# Antibody substitutions against an immunity protein 30 domain-containing protein

The target was an immunity protein 30 domain-containing protein from Sphingomonadaceae.

Target sequence: MIEDRLNHLRRVIADGQTALAVDAALDPIASAANPETIKPLLLMLNDDSDDDGMWSIVHAAEQFDDHVYISSFVAALPFLNIASARWASIVMMRVLNSDAAKSELVRQLRSAPEDARKVATIICERINTADPRFLAKTTAILIAAK

Starting antibody Fv, with heavy and light chains each numbered sequentially: VH: EVQLVESGGGLVKPGGSLKLSCTASGFTINQYEMSWVRQTPEKRLEWVAFILPIDDTTYYPDTVKGRFTISRDNAENTLYLQMSSLKSEDTAIYYCARNDKKKIGYWGLGTTLTVSS VL: DIQMTQSPSSLSASLGGRVTITCKASQDIYNSLAWYQHKPGKGPRLLIHYASTLQPGIPSRFSGSGSGRDYSFSISNLEPEDVATYYCLQQSRRFSFGAGTKLELK

Structure prediction before any mutation:
């Protein structure tokens, strides 16, 4: 049932439909408030879609408390950069700019699988390449991911 | 402590241009999502510009798109709103704001633009 | 864009009383809703984010609730400093504010 709704949203996105169509397909998924949808939603982020539809997906994924959201974010990490390097950087910065979410990410990365830790490092190093002043935000993540 | 101080408001004729400034203290401005929000004379709040921290992607509502440009000077820790082709409906108090995840957490005191003949 | 319908446009209430303001979204916003207090000459003040989470330093007589499209904000034990205009904001898709509610004391 939830998987059928996720597949419908995937088809809407793949067909290049409007941000309104994305919102309509997203609504029953987000209304169910099922934390198992966080990872699939994050992995639908892409560079070809209207940014308004992608922001709706980001906000639906973020509707959960930090412990739940960060657990799924860490599980998504091995695949997130492949889906979209741009959106991976955006959603990582949103975590880094929330003290509670950042602290939770640091905590969970220390025990995370190696592939998740490697991708967290790749994303943070890309953020630092954009402007070295981002080191103030990324250093704790880079340490935790080692 | 986080502070945002807007300046540069004034009286402008229709069709004119004006650049607003917002100096930030207590944080590094290019690390956050930032917005401009205006309050109209009818007391409505309207979002008018948004900028991302990493790639400086900007977003605008259709009402100002093509006329307003949000930007920042990282060396001066200052956010800007360049406004052109101004209309009477652009008359408002303009607020600089720092976006946090799920909220706009910090606002300035505002600077007033009046567009009038 | 997501339209936010805020009601009522104005309120008059007595000290120590209770008021409730509502916002209805044109689509589900998944609790991505904040409430702001605005007084002339000052910037808006965040009271509640994520529908019901009270900001640090905001008195517990302010509260928020709701889900889906329908959200409520209440002030109990009204005090003179609560005279202000109140706004909801959705951030599910871009940014949309309610039209505001002006609160006055009788």
């Amino acid at each position: 049932m939830i998987e059928d709704r996720l597949n419908h949203l995937r088809r809407v996105i793949a067909d290049g439909q409007t941000a309104l169509a994305v919102d309509a397909a997203l609504d029953p998924i987000a209304s169910a408030a099922n934390p198992e949808t966080i990872k699939p939603l994050l992995l639908m982020l892409n560079d070809d879609s209207d940014d308004d539809g992608m922001w709706s997906i980001v906000h639906a994924a973020e509707q959960f408390d930090d412990h739940v959201y960060i657990s799924s974010f860490v599980a998504a990490l091995p695949f997130l950069n492949i889906a979209s390097a741009r959106w991976a950087s955006i959603v990582m910065m949103r975590v880094l700019n929330s003290d509670a979410a950042k602290s939770e990410l640091v905590r969970q990365l220390r025990s995370a699988p190696e592939d998740a830790r490697k991708v967290a490092t790749i994303i943070c190093e890309r953020i630092n390449t954009a402007d070295p002043r981002f080191l103030a935000k990324t250093t704790a993540i880079l340490i935790a991911a080692k | 402590e986080v502070q945002l101080v807007e300046s540069g408001g004034g009286l402008v004729k229709p069709g004119g241009s004006l650049k607003l400034s917002c100096t930030a203290s207590g944080f590094t401005i290019n690390q956050y999502e930032m917005s401009w929000v205006r309050q109209t004379p009818e007391k409505r709040l309207e979002w008018v510009a948004f900028i991302l921290p990493i790639d400086d992607t900007t977003y605008y509502p259709d009402t100002v798109k093509g006329r307003f440009t949000i930007s920042r000077d990282n060396a001066e820790n200052t956010l800007y709103l360049q406004m052109s082709s101004l209309k009477s409906e652009d008359t408002a108090i303009y607020y600089c704001a720092r976006n946090d995840k799920k909220k706009i957490g910090y606002w300035g005191l505002g600077t007033t633009l009046t567009v009038s003949s | 864009d997501i339209q936010m319908t805020q009601s009522p446009s104005s309120l008059s209430a007595s000290l120590g009383g209770r008021v409730t303001i509502t916002c209805k979204a044109s689509q589900d916003i998944y609790n991505s809703l904040a409430w702001y207090q605005h007084k002339p000459g000052k910037g808006p003040r965040l009271l509640i984010h994520y529908a019901s989470t009270l900001q640090p330093g905001i008195p517990s007589r302010f509260s928020g609730s709701g889900s889906g499209r329908d959200y409520s904000f209440s002030i109990s034990n009204l005090e003179p400093e609560d005279v202000a205009t109140y706004y909801c904001l959705q951030q599910s898709r871009r940014f949309s504010f309610g039209a505001g509610t002006k609160l006055e004391l009788k």

All structures and binding outcomes described here were computed rather than measured.

## 1. Heavy N30→H and heavy Y59→N

Predicted binding was greatly reduced, and the starting design remained the running best. Heavy N30, in CDR-H1, had hydrogen-bonded to target D131. Heavy Y59, in CDR-H2, had lain against target D51 and hydrogen-bonded to it and to target W55. The mutant could not be placed reliably on the target, so its contacts offered no explanation.

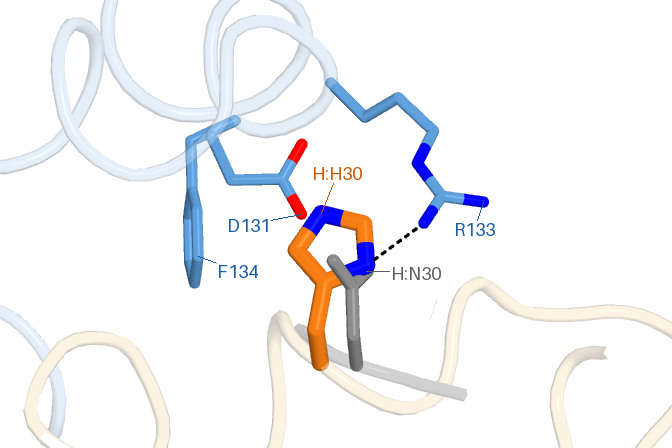
Heavy N30→H near target D131, R133 and F134, with the old side chain gray, the new one orange and target residues blue. These views use one predicted model apiece and draw its polar contacts as dashes; a bond that most other predictions lack is treated as absent in the text.

## 2. Heavy N30→F and heavy Y32→F

This pair was predicted to destabilize the complex and was discarded. Heavy F30 touched target D131 but could not hydrogen-bond to it. Heavy F32, also in CDR-H1, still rested against target N97 and K137, but lacked the hydroxyl that had bonded to K137. Either lost bond may have contributed.

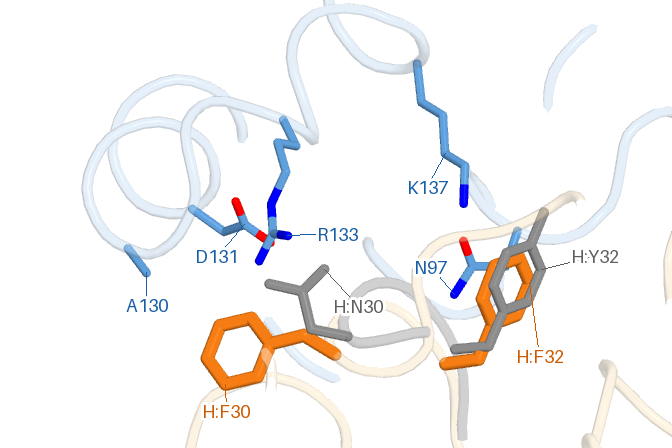
Heavy N30→F and Y32→F with target N97, D131, R133 and K137.

## 3. Heavy I54→S and heavy D55→E

Predicted affinity decreased sharply, and neither substitution was kept. In CDR-H2, heavy I54 had nestled among target S89, M93, I127 and F134, while heavy D55 had formed a salt bridge with target R86. No dependable model of the mutant complex emerged. Serine plausibly left the largely hydrophobic patch uncovered, although the longer reach of glutamate could also have mattered.

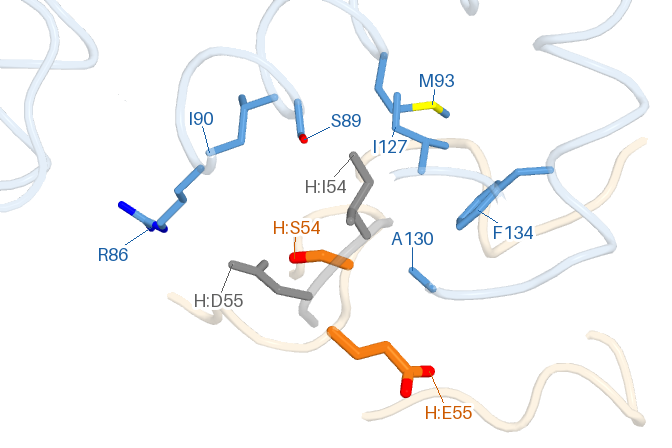
Heavy I54→S and D55→E, laid onto the earlier design's pose, with target R86, M93, I127 and F134.

## 4. Heavy T28→D and heavy Q31→T

Predicted binding was improved, and this CDR-H1 mutant became the running best. Heavy T28 had made no consistent contact, whereas aspartate lay against target R133, a suitable neighbor for a negative charge. Heavy T31 gave up glutamine's hydrogen bond to the target R133 backbone, but bonded to target K137 through both side chain and backbone. It retained the backbone bond to target N97 and sat against target R133 and F134.

Elsewhere, heavy P53 met target M93 and F134, and heavy K101 gained a salt bridge with target D66. A closer fit of the loop may explain the gain, but neither substitution was tested alone.

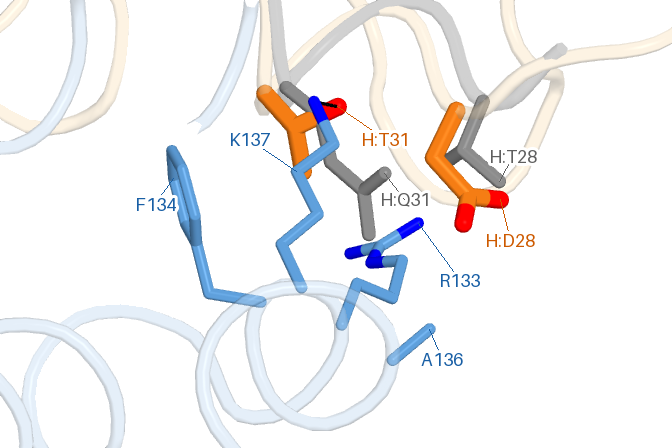
Heavy Q31→T and T28→D with target R133, F134 and K137.

## 5. Heavy I54→L and light S92→A

Predicted binding was essentially unchanged, so the running best remained mutant 4. Leucine covered target M93, I127, A130 and F134 just as isoleucine had. Light A92, in CDR-L3, preserved the hydrogen bond to target H59 because that bond came from the backbone. Both substitutions apparently retained what their positions needed.

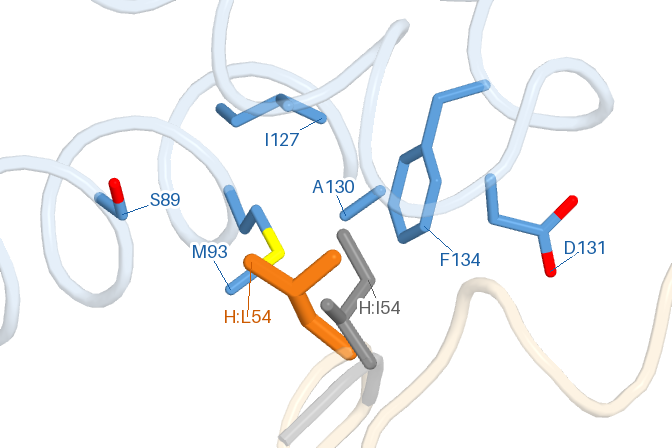
Heavy I54→L with target M93, I127, A130 and F134.

## 6. Heavy I54→L and heavy D55→Y

The mutant left predicted affinity about the same and was not adopted. Leucine again occupied the hydrophobic patch, now also touching target D131. Heavy Y55 gave up the salt bridge to target R86 but spread against target R86, S89, I90 and M93. The ring's broad contact may have compensated for the lost charge pair.

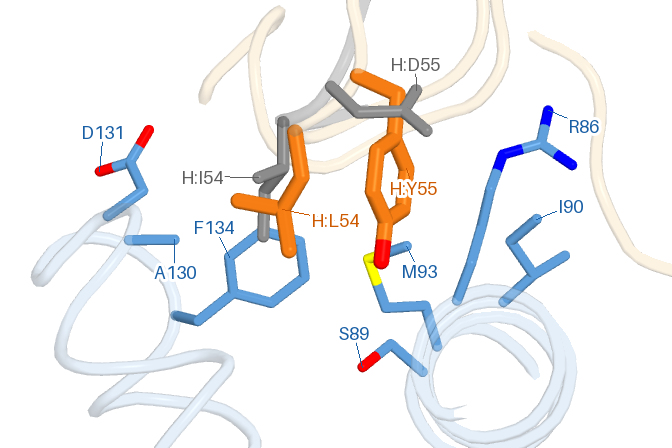
Heavy I54→L and D55→Y with target R86, S89, I90, M93 and F134.

## 7. Heavy T31→I and heavy Y59→R

These substitutions were predicted to destabilize the complex severely and were rejected. Heavy I31 still touched target R133, F134 and K137, but the hydrogen bonds to K137 disappeared. Heavy R59 formed a salt bridge with target D52 and leaned on target W55, yet lost tyrosine's hydrogen bonds to target D51 and W55. The new charge pair apparently could not offset the losses.

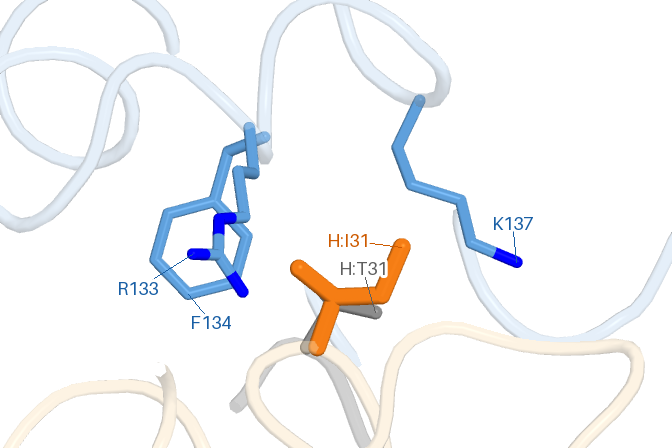
Heavy T31→I with target R133, F134 and K137.

## 8. Heavy K102→I and light S92→D

A large decrease in predicted affinity ruled out this pair. Heavy K102, in CDR-H3, had lain along target E62 and hydrogen-bonded to its backbone; isoleucine only grazed target E62 and R94. Light D92 kept the backbone bond to target H59 and added a side-chain bond to it. Losing the lysine may have been costly, as may adding a carboxylate near an acid-rich surface.

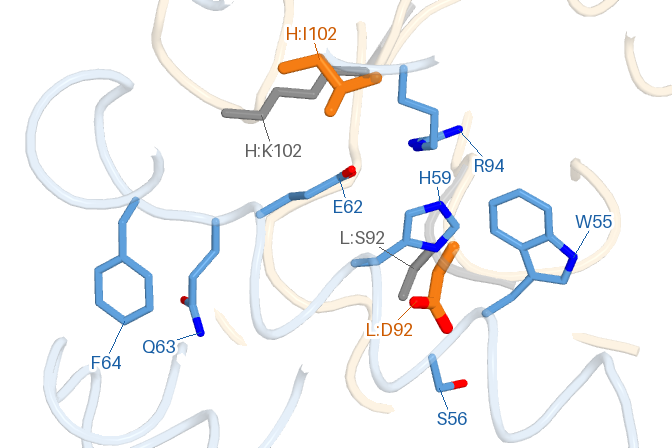
Light S92→D and heavy K102→I with target H59, E62, F64 and R94.

## 9. Light Y50→V and light R93→P

Predicted binding showed no clear change, and the running best stood. Light Y50, in CDR-L2, had touched target Q63 and bonded to its backbone, but valine made no lasting contact. In CDR-L3, light P93 exchanged arginine's salt bridge to target D23 for contact with target W55. Light Q91 also lost its backbone bond to target H59. Either these interactions contributed little, or new contacts balanced their loss.

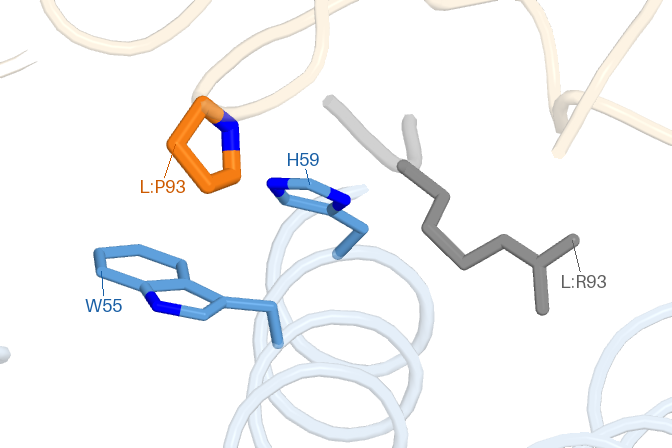
Light R93→P with target W55 and H59, the old binder laid onto the new pose.

## 10. Heavy D55→T and light S32→T

The complex was predicted to be strongly destabilized, and both substitutions were dropped. Heavy T55 lost the salt bridge to target R86 and, unlike tyrosine in mutant 6, supplied nothing in its place. Light position 32, in CDR-L1, did not consistently engage the target with either residue. The heavy substitution was thus the likelier cause, although an indirect light-chain effect remained possible.

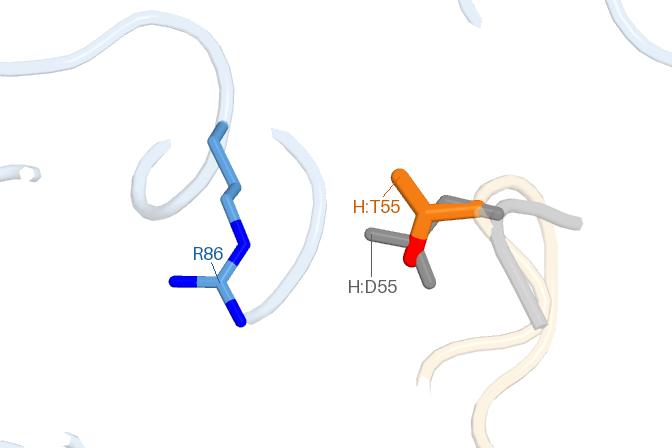
Heavy D55→T with target R86.

## 11. Heavy P53→A and heavy Y59→H

Predicted binding was much reduced, leaving the running best in place. Heavy P53, in CDR-H2, had rested on target M93 and F134, whereas alanine only brushed F134. Heavy H59 touched target D51 but formed neither of tyrosine's hydrogen bonds and lost contact with target W55. Both replacements were probably too short to reproduce the original fit.

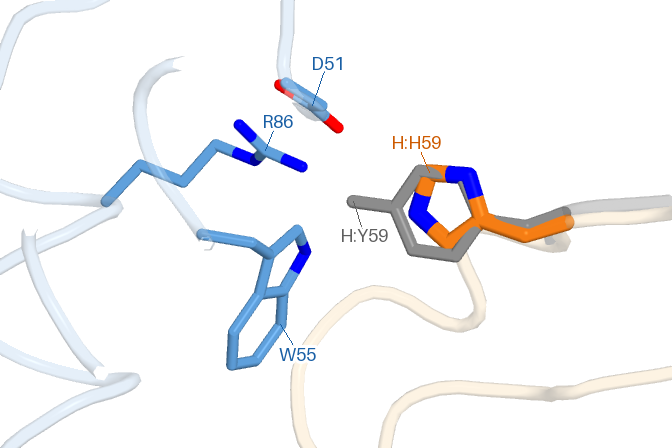
Heavy Y59→H with target D51, W55 and R86.

## 12. Heavy Y59→N and light Y30→G

Here predicted affinity decreased steeply, and the mutant was set aside. Heavy N59 hydrogen-bonded to target D52 instead of D51 and W55. Light Y30, in CDR-L1, had covered target A30, A60 and Q63, while glycine scarcely reached Q63. New contacts, including a salt bridge from heavy K65 to target D52, apparently could not replace the tyrosines.

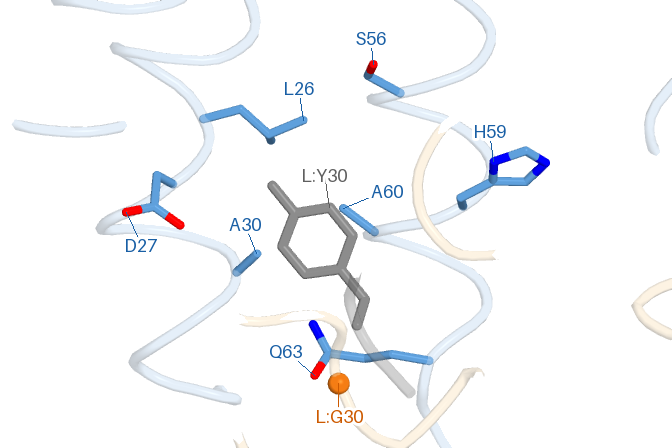
Light Y30→G with target D27, A30, A60 and Q63.

## 13. Heavy Y32→D and light Y30→F

This combination greatly reduced predicted binding and was not retained. Heavy D32 formed a salt bridge with target R94 but abandoned tyrosine's contacts with target N97 and K137. Light F30 lay against target D23 and A24 instead of A30, A60 and Q63. Such a move after removing only a hydroxyl suggested a shifted pose, which either substitution could have caused.

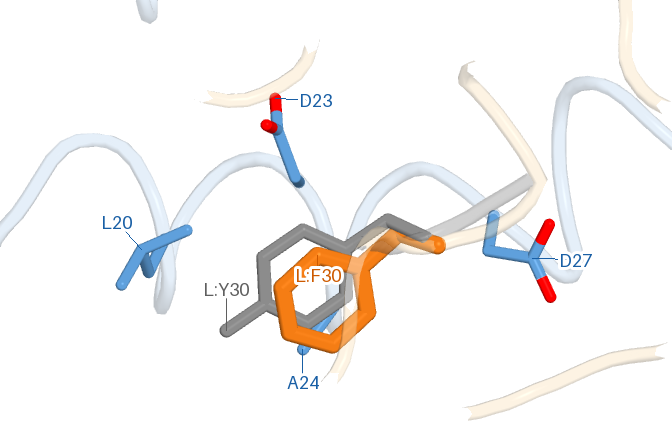
Light Y30→F with target L20, D23, A24 and D27, the old binder laid onto the new pose.

## 14. Heavy E33→W and heavy Y59→I

The pair was predicted to destabilize the complex greatly, so mutant 4 remained the running best. Heavy E33, in CDR-H1, had formed a salt bridge with target R94. Tryptophan could not supply that charge, nor could isoleucine supply the hydrogen-bonding hydroxyl of heavy Y59. The mutant's placement was too uncertain to reveal what contacts remained.

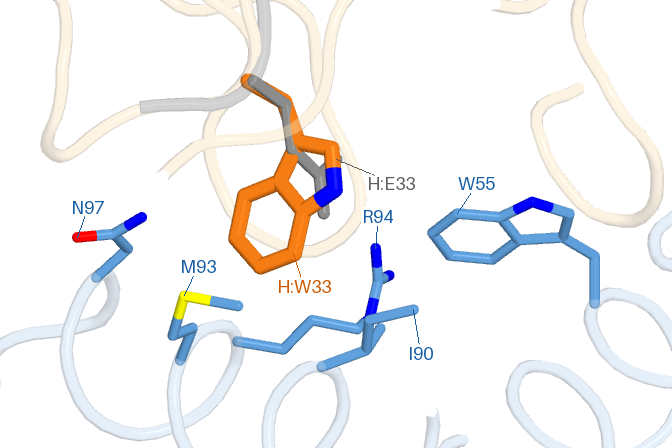
Heavy E33→W with target W55, I90, M93, R94 and N97.

## 15. Heavy N30→S and heavy K101→Y

Predicted affinity increased, and both substitutions joined heavy D28 and T31 in the running best. Heavy S30 preserved the hydrogen bond to target D131. In CDR-H3, heavy K101 had touched target E62 and formed a salt bridge with target D66. Tyrosine lost that bridge but fitted among target E62, Y69, R94, S98 and A101, with its backbone bonded to R94. This wider contact was the likelier source of the gain, though the substitutions were not separated.

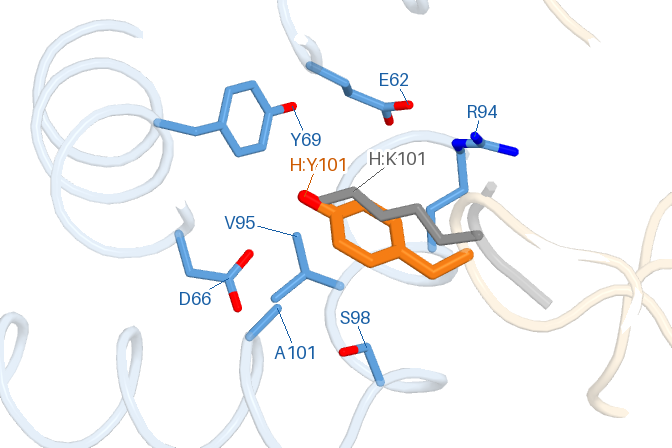
Heavy K101→Y with target E62, D66, Y69, R94, S98 and A101.

## 16. Heavy E33→K and light Y50→M

Predicted binding was sharply reduced, and the running best remained mutant 15. Heavy K33 lost the salt bridge to target R94, its positive charge being ill suited to an arginine. Nearby, heavy T31 lost its side-chain bond to target K137, and heavy Y32 and P53 lost contact with target K137 and M93, respectively. Light M50 still touched target Q63, without the hydrogen bond. Since mutant 9 had tolerated losing light Y50, the charge reversal was the more probable cause.

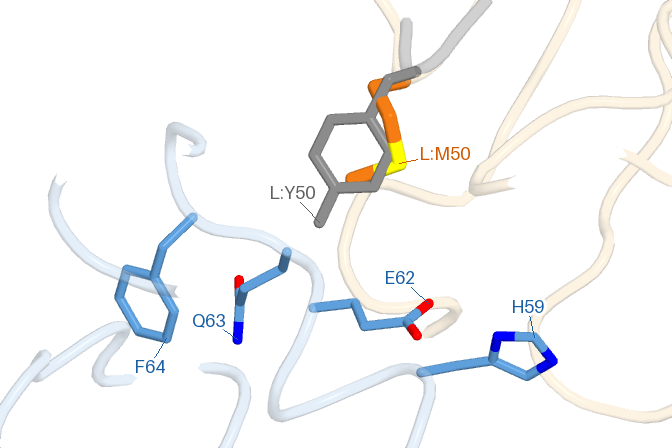
Light Y50→M with target H59, E62, Q63 and F64.

## The resulting design

Mutant 15 was the overall best, carrying heavy T28→D, N30→S, Q31→T and K101→Y with an unaltered light chain. Its predicted binding was greatly improved over the start, and its interface was modelled with confidence.

Final sequence: VH: EVQLVESGGGLVKPGGSLKLSCTASGFDISTYEMSWVRQTPEKRLEWVAFILPIDDTTYYPDTVKGRFTISRDNAENTLYLQMSSLKSEDTAIYYCARNDYKKIGYWGLGTTLTVSS VL: DIQMTQSPSSLSASLGGRVTITCKASQDIYNSLAWYQHKPGKGPRLLIHYASTLQPGIPSRFSGSGSGRDYSFSISNLEPEDVATYYCLQQSRRFSFGAGTKLELK

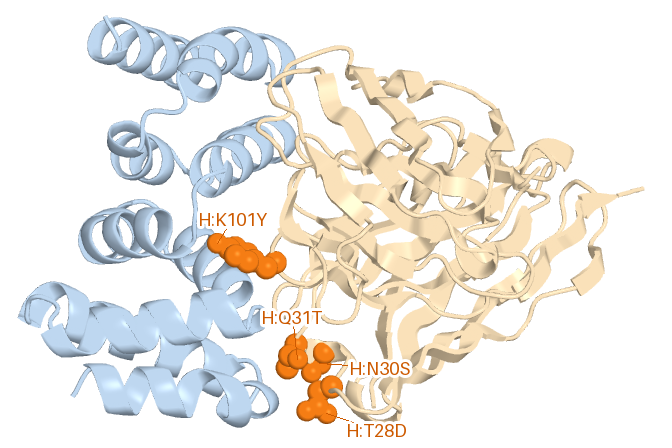
The whole final complex, with the target pale blue, the binder pale orange and side chains that differ from the start as orange spheres.

## What the predictions favored

Because substitutions came in pairs, these preferences were inferences. The predictions favored heavy E33 opposite target R94, and tyrosine at heavy 59 against target D51 and W55; every mutant altering either had much lower predicted affinity. The patch around target M93 and F134 suited proline at heavy 53 and isoleucine or leucine at heavy 54. Beside target R86, heavy 55 accepted aspartate or a broadly contacting tyrosine.

Along target D131 to K137, the predictions favored aspartate at heavy 28, small hydrogen-bonding side chains at heavy 30 and 31, and tyrosine at heavy 32. Near target E62, they favored tyrosine at heavy 101 and lysine at heavy 102. On the light chain, Y30 appeared worth keeping, whereas positions 50 and 93 seemed more tolerant and 92 accepted serine or alanine.

The predictions argued against rings at heavy 30, loss of the acid at heavy 33, and shrinking the side chains that covered the hydrophobic patch. They also disfavored trading a well-seated tyrosine, such as heavy Y32 or Y59, for a salt bridge.